Q: The target is the ribosomal-protein-S18p-alanine acetyltransferase from an uncultured Candidatus Thioglobus species, possibly one domain of it, and the binder is a nanobody.
Target sequence: MAIKFRKATDDDINALHQLDQLSDSEHHWKLDFFSKNKILLAVIDREIAGFLAYQLSDVVEILRISTHPVFHRQGVASALIEQLKQHTLPIWLEVRAGNGRAYGLYKKLNFKETGIRKKYYSDGEDAKIMLFK
Starting nanobody sequence: QVKLEESGGGLVQAGGSLRLSCAASGSISGIQIMGWFRQAPGKEREFVADIKVASGITYYADSVKGRFTIYRDNYKNTVYLQMNSLKPEDTAVYYCNADSVLLPKDYWGQGTQVTVSS

A model of the two together, with the target as the first chain:
């Protein structure tokens, strides 16, 4: 299936909020998060398959990636991240040290671990800072 | 080179409030995260709160959530930690931290003592 990309508009905000509620994240974003941040959508067969929320300055900061459960394992997250490389800026994010699946994905996409925030999460787990240049 | 200068520590009674300040100066263009850690005697340094410079997103340790607020002055490279409803277990040296995501390098202030008496 072909993955198509587009910028989110105000008409997408409720759907994005609902999609985020389906994620396994400890934290779900409120509606205003989706209106105040840049959001790239992945679309398959007219359905929103996933999104990537980010901020753009001298670097790209990835804030959230969510994939709809129906579209898992179809490369949606990878494809969204690859679109960000078109900005030709460094890209960074934070990931739980124990999230081997996410860490492995970012390594495959040529991100490197460049920092650690010790005992960042309430269960005592560290956060890794990962950077693509 | 980045220099971090903390202020605002002191002695306060339980239930009281303090506001810590951290001013950053020098070569600050690479800083993406600013925040606070603390260290009580005989304990490991622990995360308190941080703020992402570009996005403004904040994160808090569970032990301070609802009581502490981190915020940044957009026109100055100064980060503040408003500490309300202080408890004796908040007693620690509080360190400002700034992280340059683009380089494997972070910066620390000298620390400011916060003492909460019962």
């Amino acid at each position: 299936m072909a993955i198509k990309f587009r910028k989110a508009t105000d008409d997408d905000i409720n759907a994005l909020h609902q999609l985020d509620q389906l994620s396994d994240s400890e934290h779900h974003w409120k509606l205003d998060f989706f209106s105040k941040n840049k959001i790239l959508l992945a679309v398959i067969d007219r359905e929103i398959a996933g999104f990537l929320a980010y901020q753009l300055s001298d670097v790209v900061e990835i804030l959230r990636i969510s994939t709809h459960p129906v579209f898992h394992r179809q490369g949606v997250a990878s494809a969204l991240i690859e679109q960000l490389k078109q900005h030709t800026l460094p890209i960074w994010l934070e990931v739980r040290a124990g999230n081997g699946r996410a860490y492995g994905l970012y390594k495959k996409l040529n991100f490197k671990e460049t920092g650690i925030r010790k005992k960042y999460y309430s269960d005592g787990e560290d956060a890794k800072i990962m950077l693509f240049k | 080179q980045v220099k971090l200068e903390e202020s605002g520590g002191g002695l306060v009674q339980a239930g009281g409030s303090l506001r810590l300040s951290c001013a950053a100066s020098g070569s600050i263009s690479g800083i993406q995260i600013m925040g606070w850690f603390r260290q009580a005697p005989g304990k490991e340094r622990e995360f308190v709160a941080d703020i992402k410079v570009a996005s403004g997103i904040t994160y808090y340790a569970d032990s301070v959530k609802g009581r502490f607020t981190i915020y940044r002055d957009n026109y100055k490279n100064t980060v503040y930690l408003q500490m309300n409803s202080l408890k004796p277990e908040d007693t620690a040296v509080y360190y400002c931290n700034a992280d340059s995501v683009l380089l494997p390098k972070d910066y620390w202030g000298q620390g400011t003592q916060v003492t909460v008496s019962s």
How does the starting design sit?

A: Residues are numbered sequentially along each chain. All the structures and binding outcomes here are computed from models of the complex; none is measured. In the starting model, CDR1 places the binder's Q32 and I33 by the target's W92, with Q32 also touching V59 and I33 touching R117. In CDR2, D50 pairs with the target's R117 and hydrogen-bonds to Y120, though it lies near the like-charged E94. K52 pairs with E94, S55 reaches E61, and I57 rests on W29 and L63. In CDR3, D99 also pairs with R117, V101 meets W92 and I129, and L102 meets V59 and P90. From the framework, F47 stacks against Y120. This design is the first baseline.

Q: Rank S55T against the baseline: which binds the target more strongly?

A: The baseline, by a large predicted margin, so it stays. The binder's S55 sits against the target's Q55 and L63 and hydrogen-bonds to E61. The model finds no trustworthy placement for T55. Threonine keeps the hydroxyl and adds only a methyl group, so the contacts don't explain so large a drop.

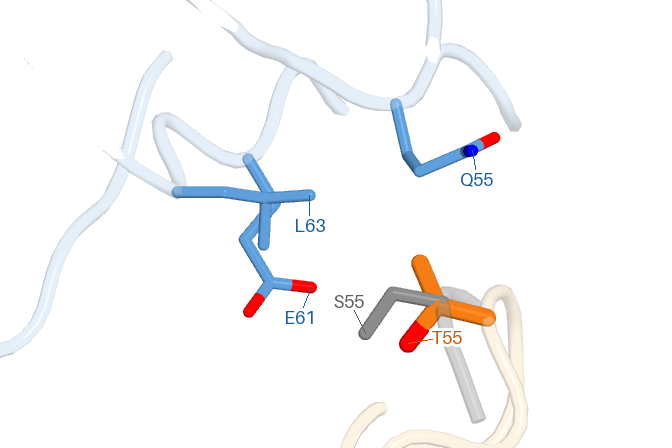
Close-up of S55T, with the old side chain in gray, the new one in orange and the target's Q55, E61 and L63 in blue. The close-ups each come from a single predicted structure, whose polar contacts are dashed; only those that persist from model to model count as bonds in the text.

Q: Could Q32W and Y59F, made together, weaken the interaction with the target?

A: Yes, the pair is predicted to weaken it greatly, and the baseline is kept. The binder's Q32 lies on the target's V59 and W92, while its Y59 lies on Y120 and Y121. Neither new side chain is placed reliably. Tryptophan is much bulkier than glutamine and phenylalanine lacks tyrosine's hydroxyl, but the test can't say which replacement does the harm.

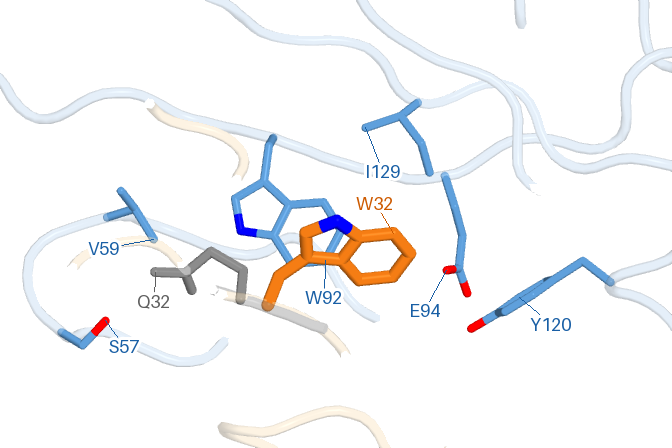
Close-up of Q32W, with the target's S57, V59, W92, E94, Y120 and I129.

Q: Does the double replacement K52R and A54R reduce the binder's affinity for the target?

A: Yes, the predicted reduction is large, and neither replacement is carried forward. K52 lies along the target's E61 and W92, forms a salt bridge with E94 and hydrogen-bonds to Y120. A54 only brushes S57 and E61. The pose of the variant is too uncertain to show what replaces those contacts. Arginine keeps lysine's positive charge, so charge alone is an unlikely culprit at position 52; the added bulk at either site may matter.

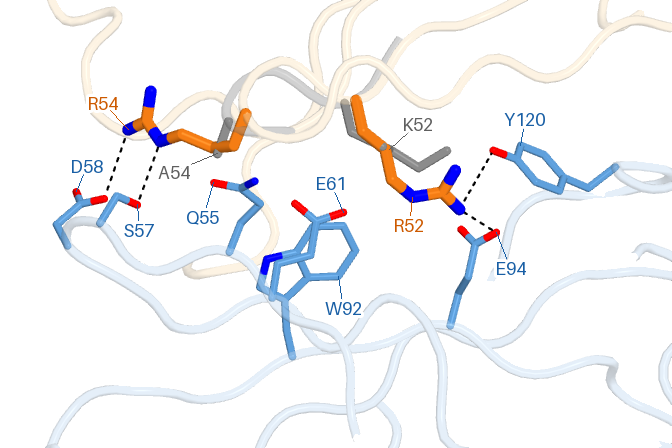
Close-up of K52R and A54R, with the target's Q55, S57, D58, E61, W92, E94 and Y120.

Q: What is the verdict on S55Y?

A: Detrimental, according to the prediction, and the baseline is unchanged. The serine's contacts with the target's Q55, L63 and E61 give way to a tyrosine that the model can't place with confidence. Tyrosine also carries a hydroxyl, but on a far larger side chain, which may not fit in this setting.

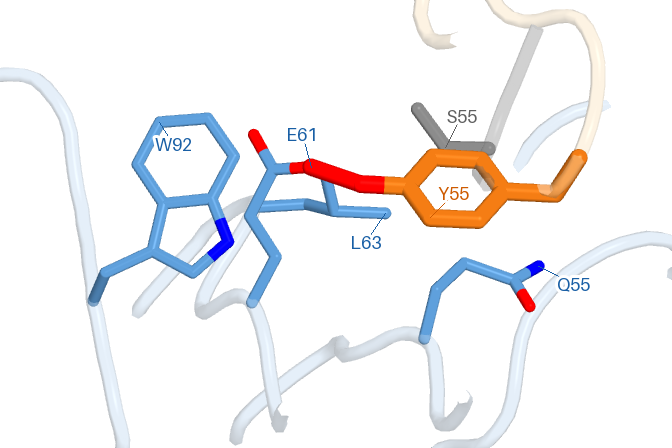
Close-up of S55Y, with the target's Q55, E61, L63 and W92.

Q: Should D50S be avoided?

A: Yes, binding is predicted to drop sharply, so D50 stays. This aspartate forms a salt bridge with the target's R117 and touches and hydrogen-bonds to Y120, despite the nearby negative charge of E94. The serine variant has no dependable pose. Serine is uncharged and can't form that salt bridge, which is a likely reason for the loss.

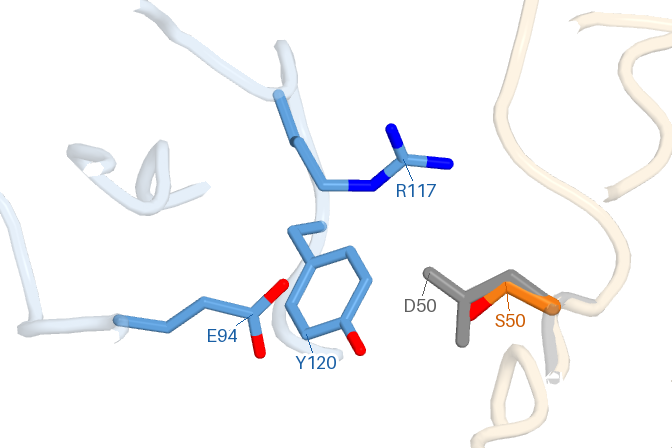
Close-up of D50S, with the variant laid onto the earlier design's pose and the target's E94, R117 and Y120 drawn.

Q: Assume I33Y is introduced. Is binding to the target predicted to drop?

A: Yes, it is predicted to drop, and I33 is retained. The isoleucine rests on the target's W92 and R117, whereas the position of Y33 is left unresolved. Tyrosine is larger and more polar than isoleucine, so it may be a poor fit beside W92.

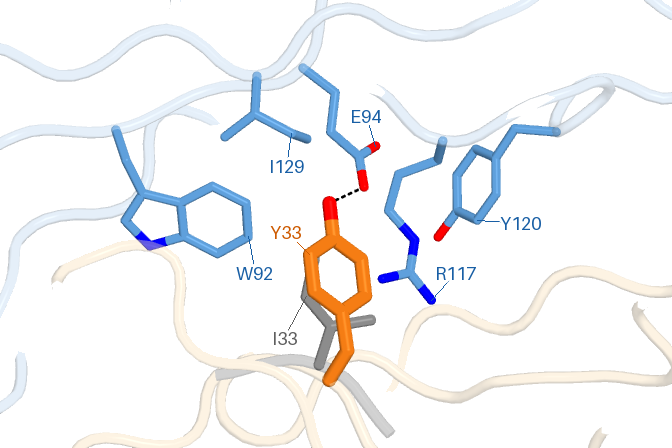
Close-up of I33Y, with the target's W92, E94, R117, Y120 and I129.

Q: Now I33V at the same position. Which ranks higher against the target, the variant or the baseline?

A: The variant is predicted to bind more strongly, and it becomes the new baseline. V33 still rests on the target's W92 but no longer touches R117. Elsewhere, the binder's I57 gains contact with F33, while the D50 salt bridge with R117, the S55 hydrogen bond to E61 and the V101 contact with I129 disappear. That tally doesn't explain the gain. A smaller side chain that is still hydrophobic may simply fit better beside W92.

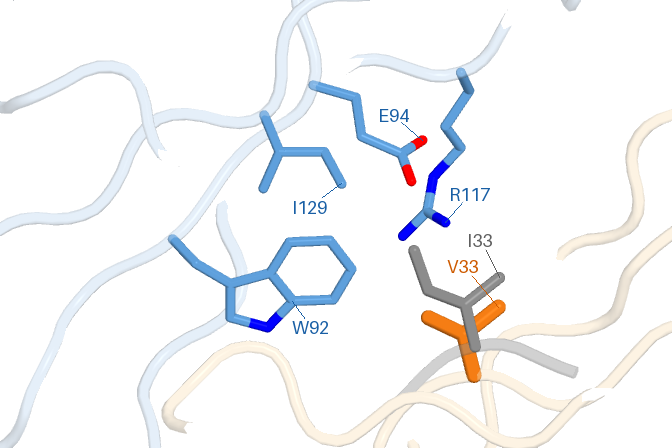
Close-up of I33V, with the target's W92, E94, R117 and I129.

Q: Could I57L and D99L, added together to that baseline, weaken the interaction?

A: Unlikely; the pair is predicted to strengthen it, and both replacements are carried forward. L57 keeps the isoleucine's contacts with the target's W29, F33 and L63. D99 gives up its salt bridge with R117, and L99 instead lies against I129. D50 regains its salt bridge with R117, E44 forms one with K119, and D62 hydrogen-bonds to S122. Against that, Q32 leaves V59 and K52 loses its hydrogen bond to Y120. A hydrophobic side chain plausibly suits I129, but the two replacements aren't separated.

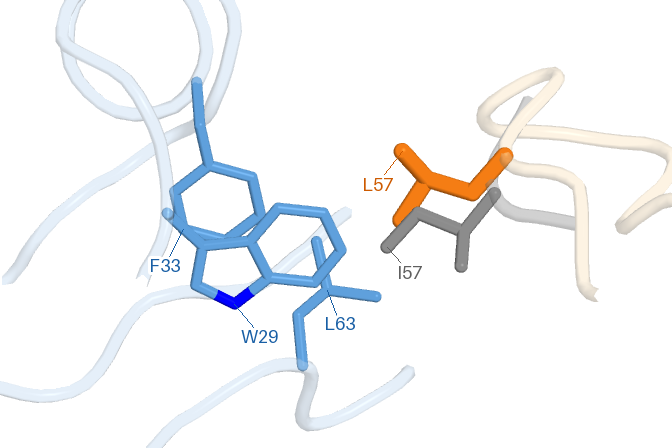
Close-up of I57L, with the target's W29, F33 and L63.

Q: Does A54R, on its own this time, reduce the binder's affinity for the target?

A: No, the prediction leaves it about the same, so the baseline keeps A54. The alanine only grazes the target's S57, while R54 lies on S57 and forms a salt bridge with D58. The opposite charges make that pairing reasonable, yet the contacts don't show why it brings no predicted gain.

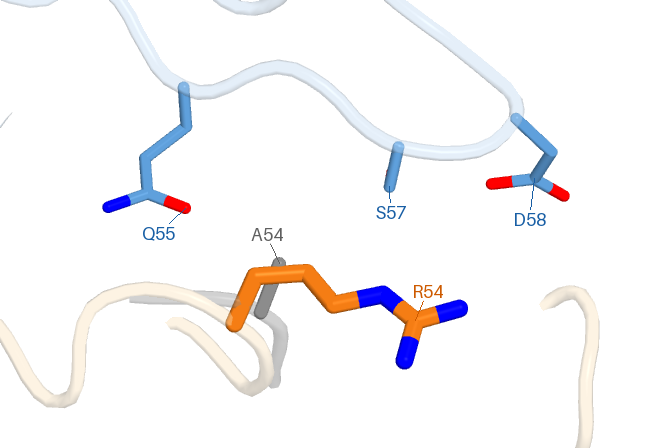
Close-up of A54R, with the target's Q55, S57 and D58.

Q: What is the verdict on S55Y, tried again on the current baseline?

A: Beneficial, in the prediction, and Y55 joins the baseline. Here S55 touches only the target's Q55; Y55 keeps that contact and adds a hydrogen bond to E61, while Q32 loses its contact with W92. Tyrosine offers both a broad surface and a hydroxyl, which may be what helps. The same replacement is unfavorable in the starting design, so its effect appears to depend on the changes at 33, 57 and 99, though which of them matters is unknown.

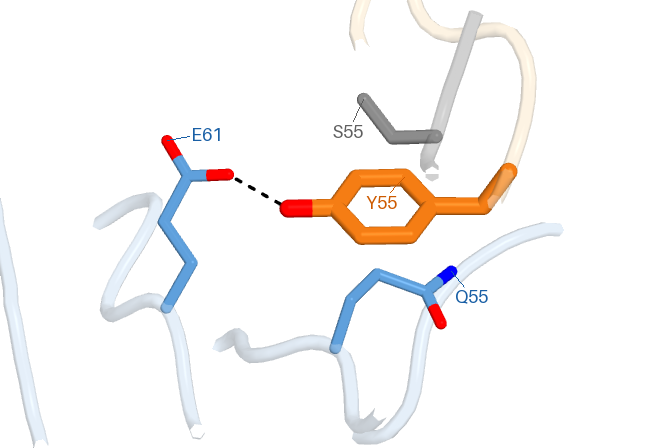
Close-up of S55Y on the later baseline, with the target's Q55 and E61.

Q: Should V33W be avoided?

A: Yes, predicted binding falls steeply, and V33 remains. The valine rests on the target's W92, but the model gives no reliable location for W33. Tryptophan is hydrophobic too, so its size is the likelier problem, in keeping with the results for tyrosine and valine here.

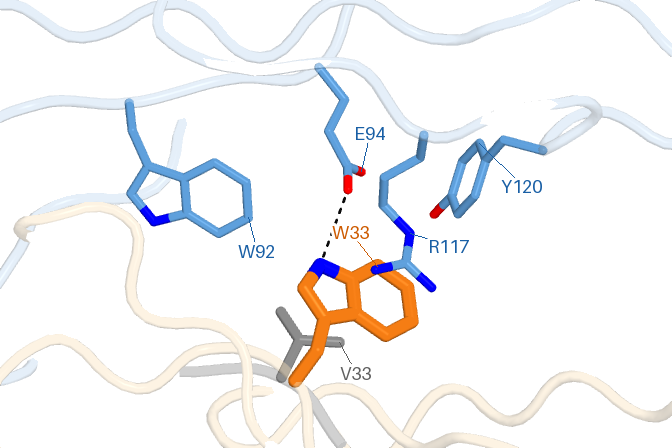
Close-up of V33W, with the target's W92, E94, R117 and Y120.

Q: Assume A54R is introduced now that Y55 is present. Is binding to the target predicted to drop?

A: Yes, it is predicted to drop, and A54 stays. R54 again forms a salt bridge with the target's D58, and the binder's L99 gains contact with W92, so the contacts don't account for the loss. The same replacement is neutral before Y55 is added; two large neighboring side chains may get in each other's way.

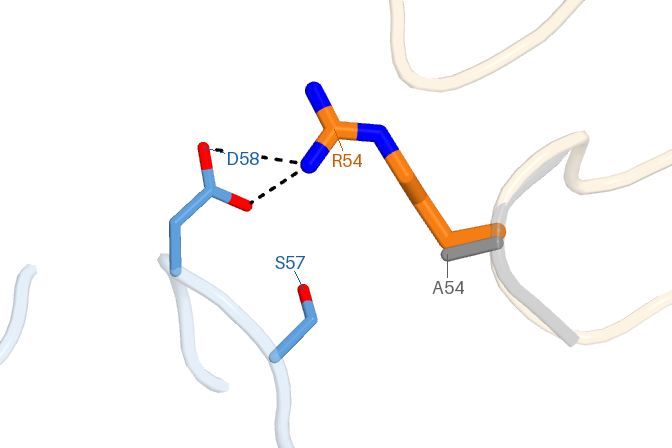
Close-up of A54R on the baseline containing Y55, with the target's S57 and D58.

Q: Rank V101F against the baseline: which binds the target more strongly?

A: The baseline, with the variant predicted to be far weaker. V101 lies against the target's W92, and F101 can't be positioned with confidence. Both side chains are hydrophobic, so the extra size of phenylalanine is the probable difficulty. V101 is kept.

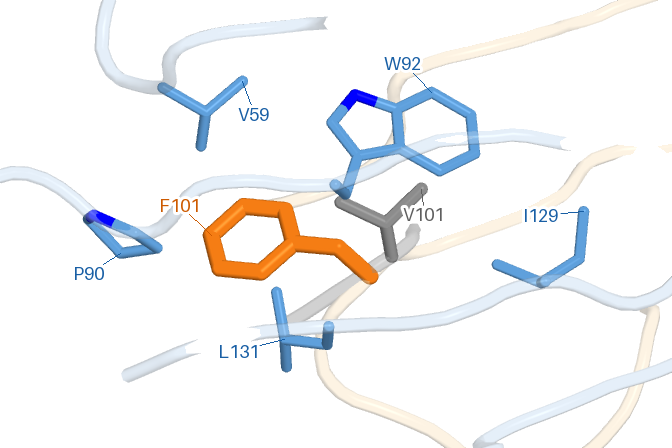
Close-up of V101F, with the target's V59, P90, W92, I129 and L131.

Q: Could L102S weaken the interaction with the target?

A: Yes, the predicted weakening is large, and L102 stays. The leucine covers the target's V59, P90 and L131; S102 merely skims L131, and the binder's P104 loses its contact with T114. A small polar side chain is probably a poor substitute on this hydrophobic patch.

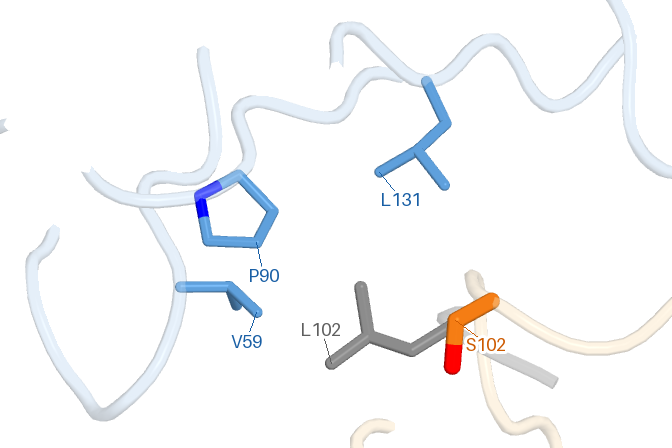
Close-up of L102S, with the target's V59, P90 and L131.

Q: Does L102N reduce the binder's affinity for the target?

A: Yes, again by a large predicted amount, and the baseline stands. N102 leaves V59, P90 and L131 and comes only lightly near K133. V101 picks up V59 and L131, and F37 picks up R117, but E44 loses its salt bridge with K119, D62 its backbone hydrogen bond to S122, and P104 its contact with T114. As with serine, a polar side chain seems unsuited to this patch.

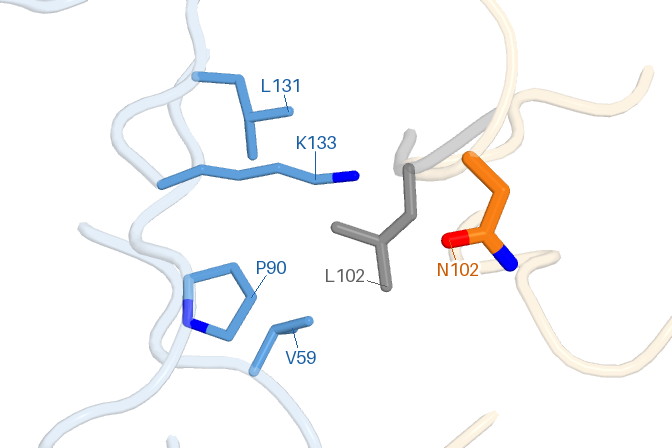
Close-up of L102N, with the target's V59, P90, L131 and K133.

Q: Which design is best overall, and what does this target want from a binder?

A: The best is the starting nanobody with I33V, S55Y, I57L and D99L, predicted to bind far more strongly than the start.
Final nanobody sequence: QVKLEESGGGLVQAGGSLRLSCAASGSISGIQVMGWFRQAPGKEREFVADIKVAYGLTYYADSVKGRFTIYRDNYKNTVYLQMNSLKPEDTAVYYCNALSVLLPKDYWGQGTQVTVSS

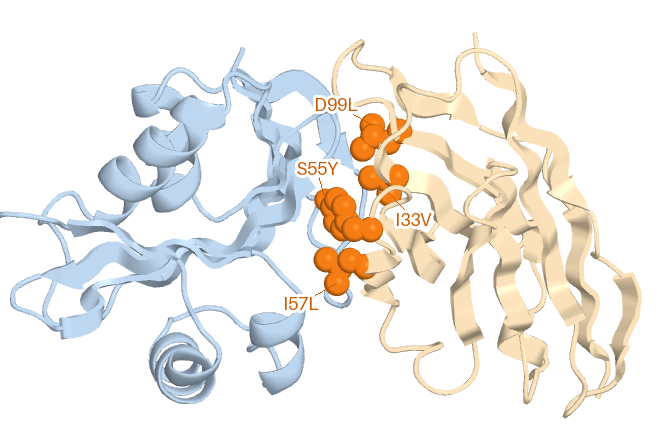
The whole final complex, with the target in pale blue, the binder in pale orange and the side chains that differ from the start as orange spheres.

Q: Which positions carry that interface, and what should a designer avoid?

A: The predictions favor compact hydrophobic side chains facing the target's W92: valine at 33 and 101, with tyrosine or tryptophan at 33 and phenylalanine at 101 best avoided. They favor leucine at 102 over V59, P90 and L131, where serine and asparagine both fare badly. An acid at 50 suits R117, and losing it is costly.

Tyrosine at 55 is favored for Q55 and E61, but only alongside the other changes; threonine there fares badly in the starting design. Leucines at 57 and 99 are favored as a pair, with their separate shares unknown. Alanine at 54 is the safer choice, since arginine gains nothing despite reaching D58. Lysine at 52, glutamine at 32 and tyrosine at 59 are best kept, though more tentatively, because their replacements are tested only in combinations. F47 against Y120, E44 with K119 and D62 with S122 also support the final model, but no replacement tests them directly.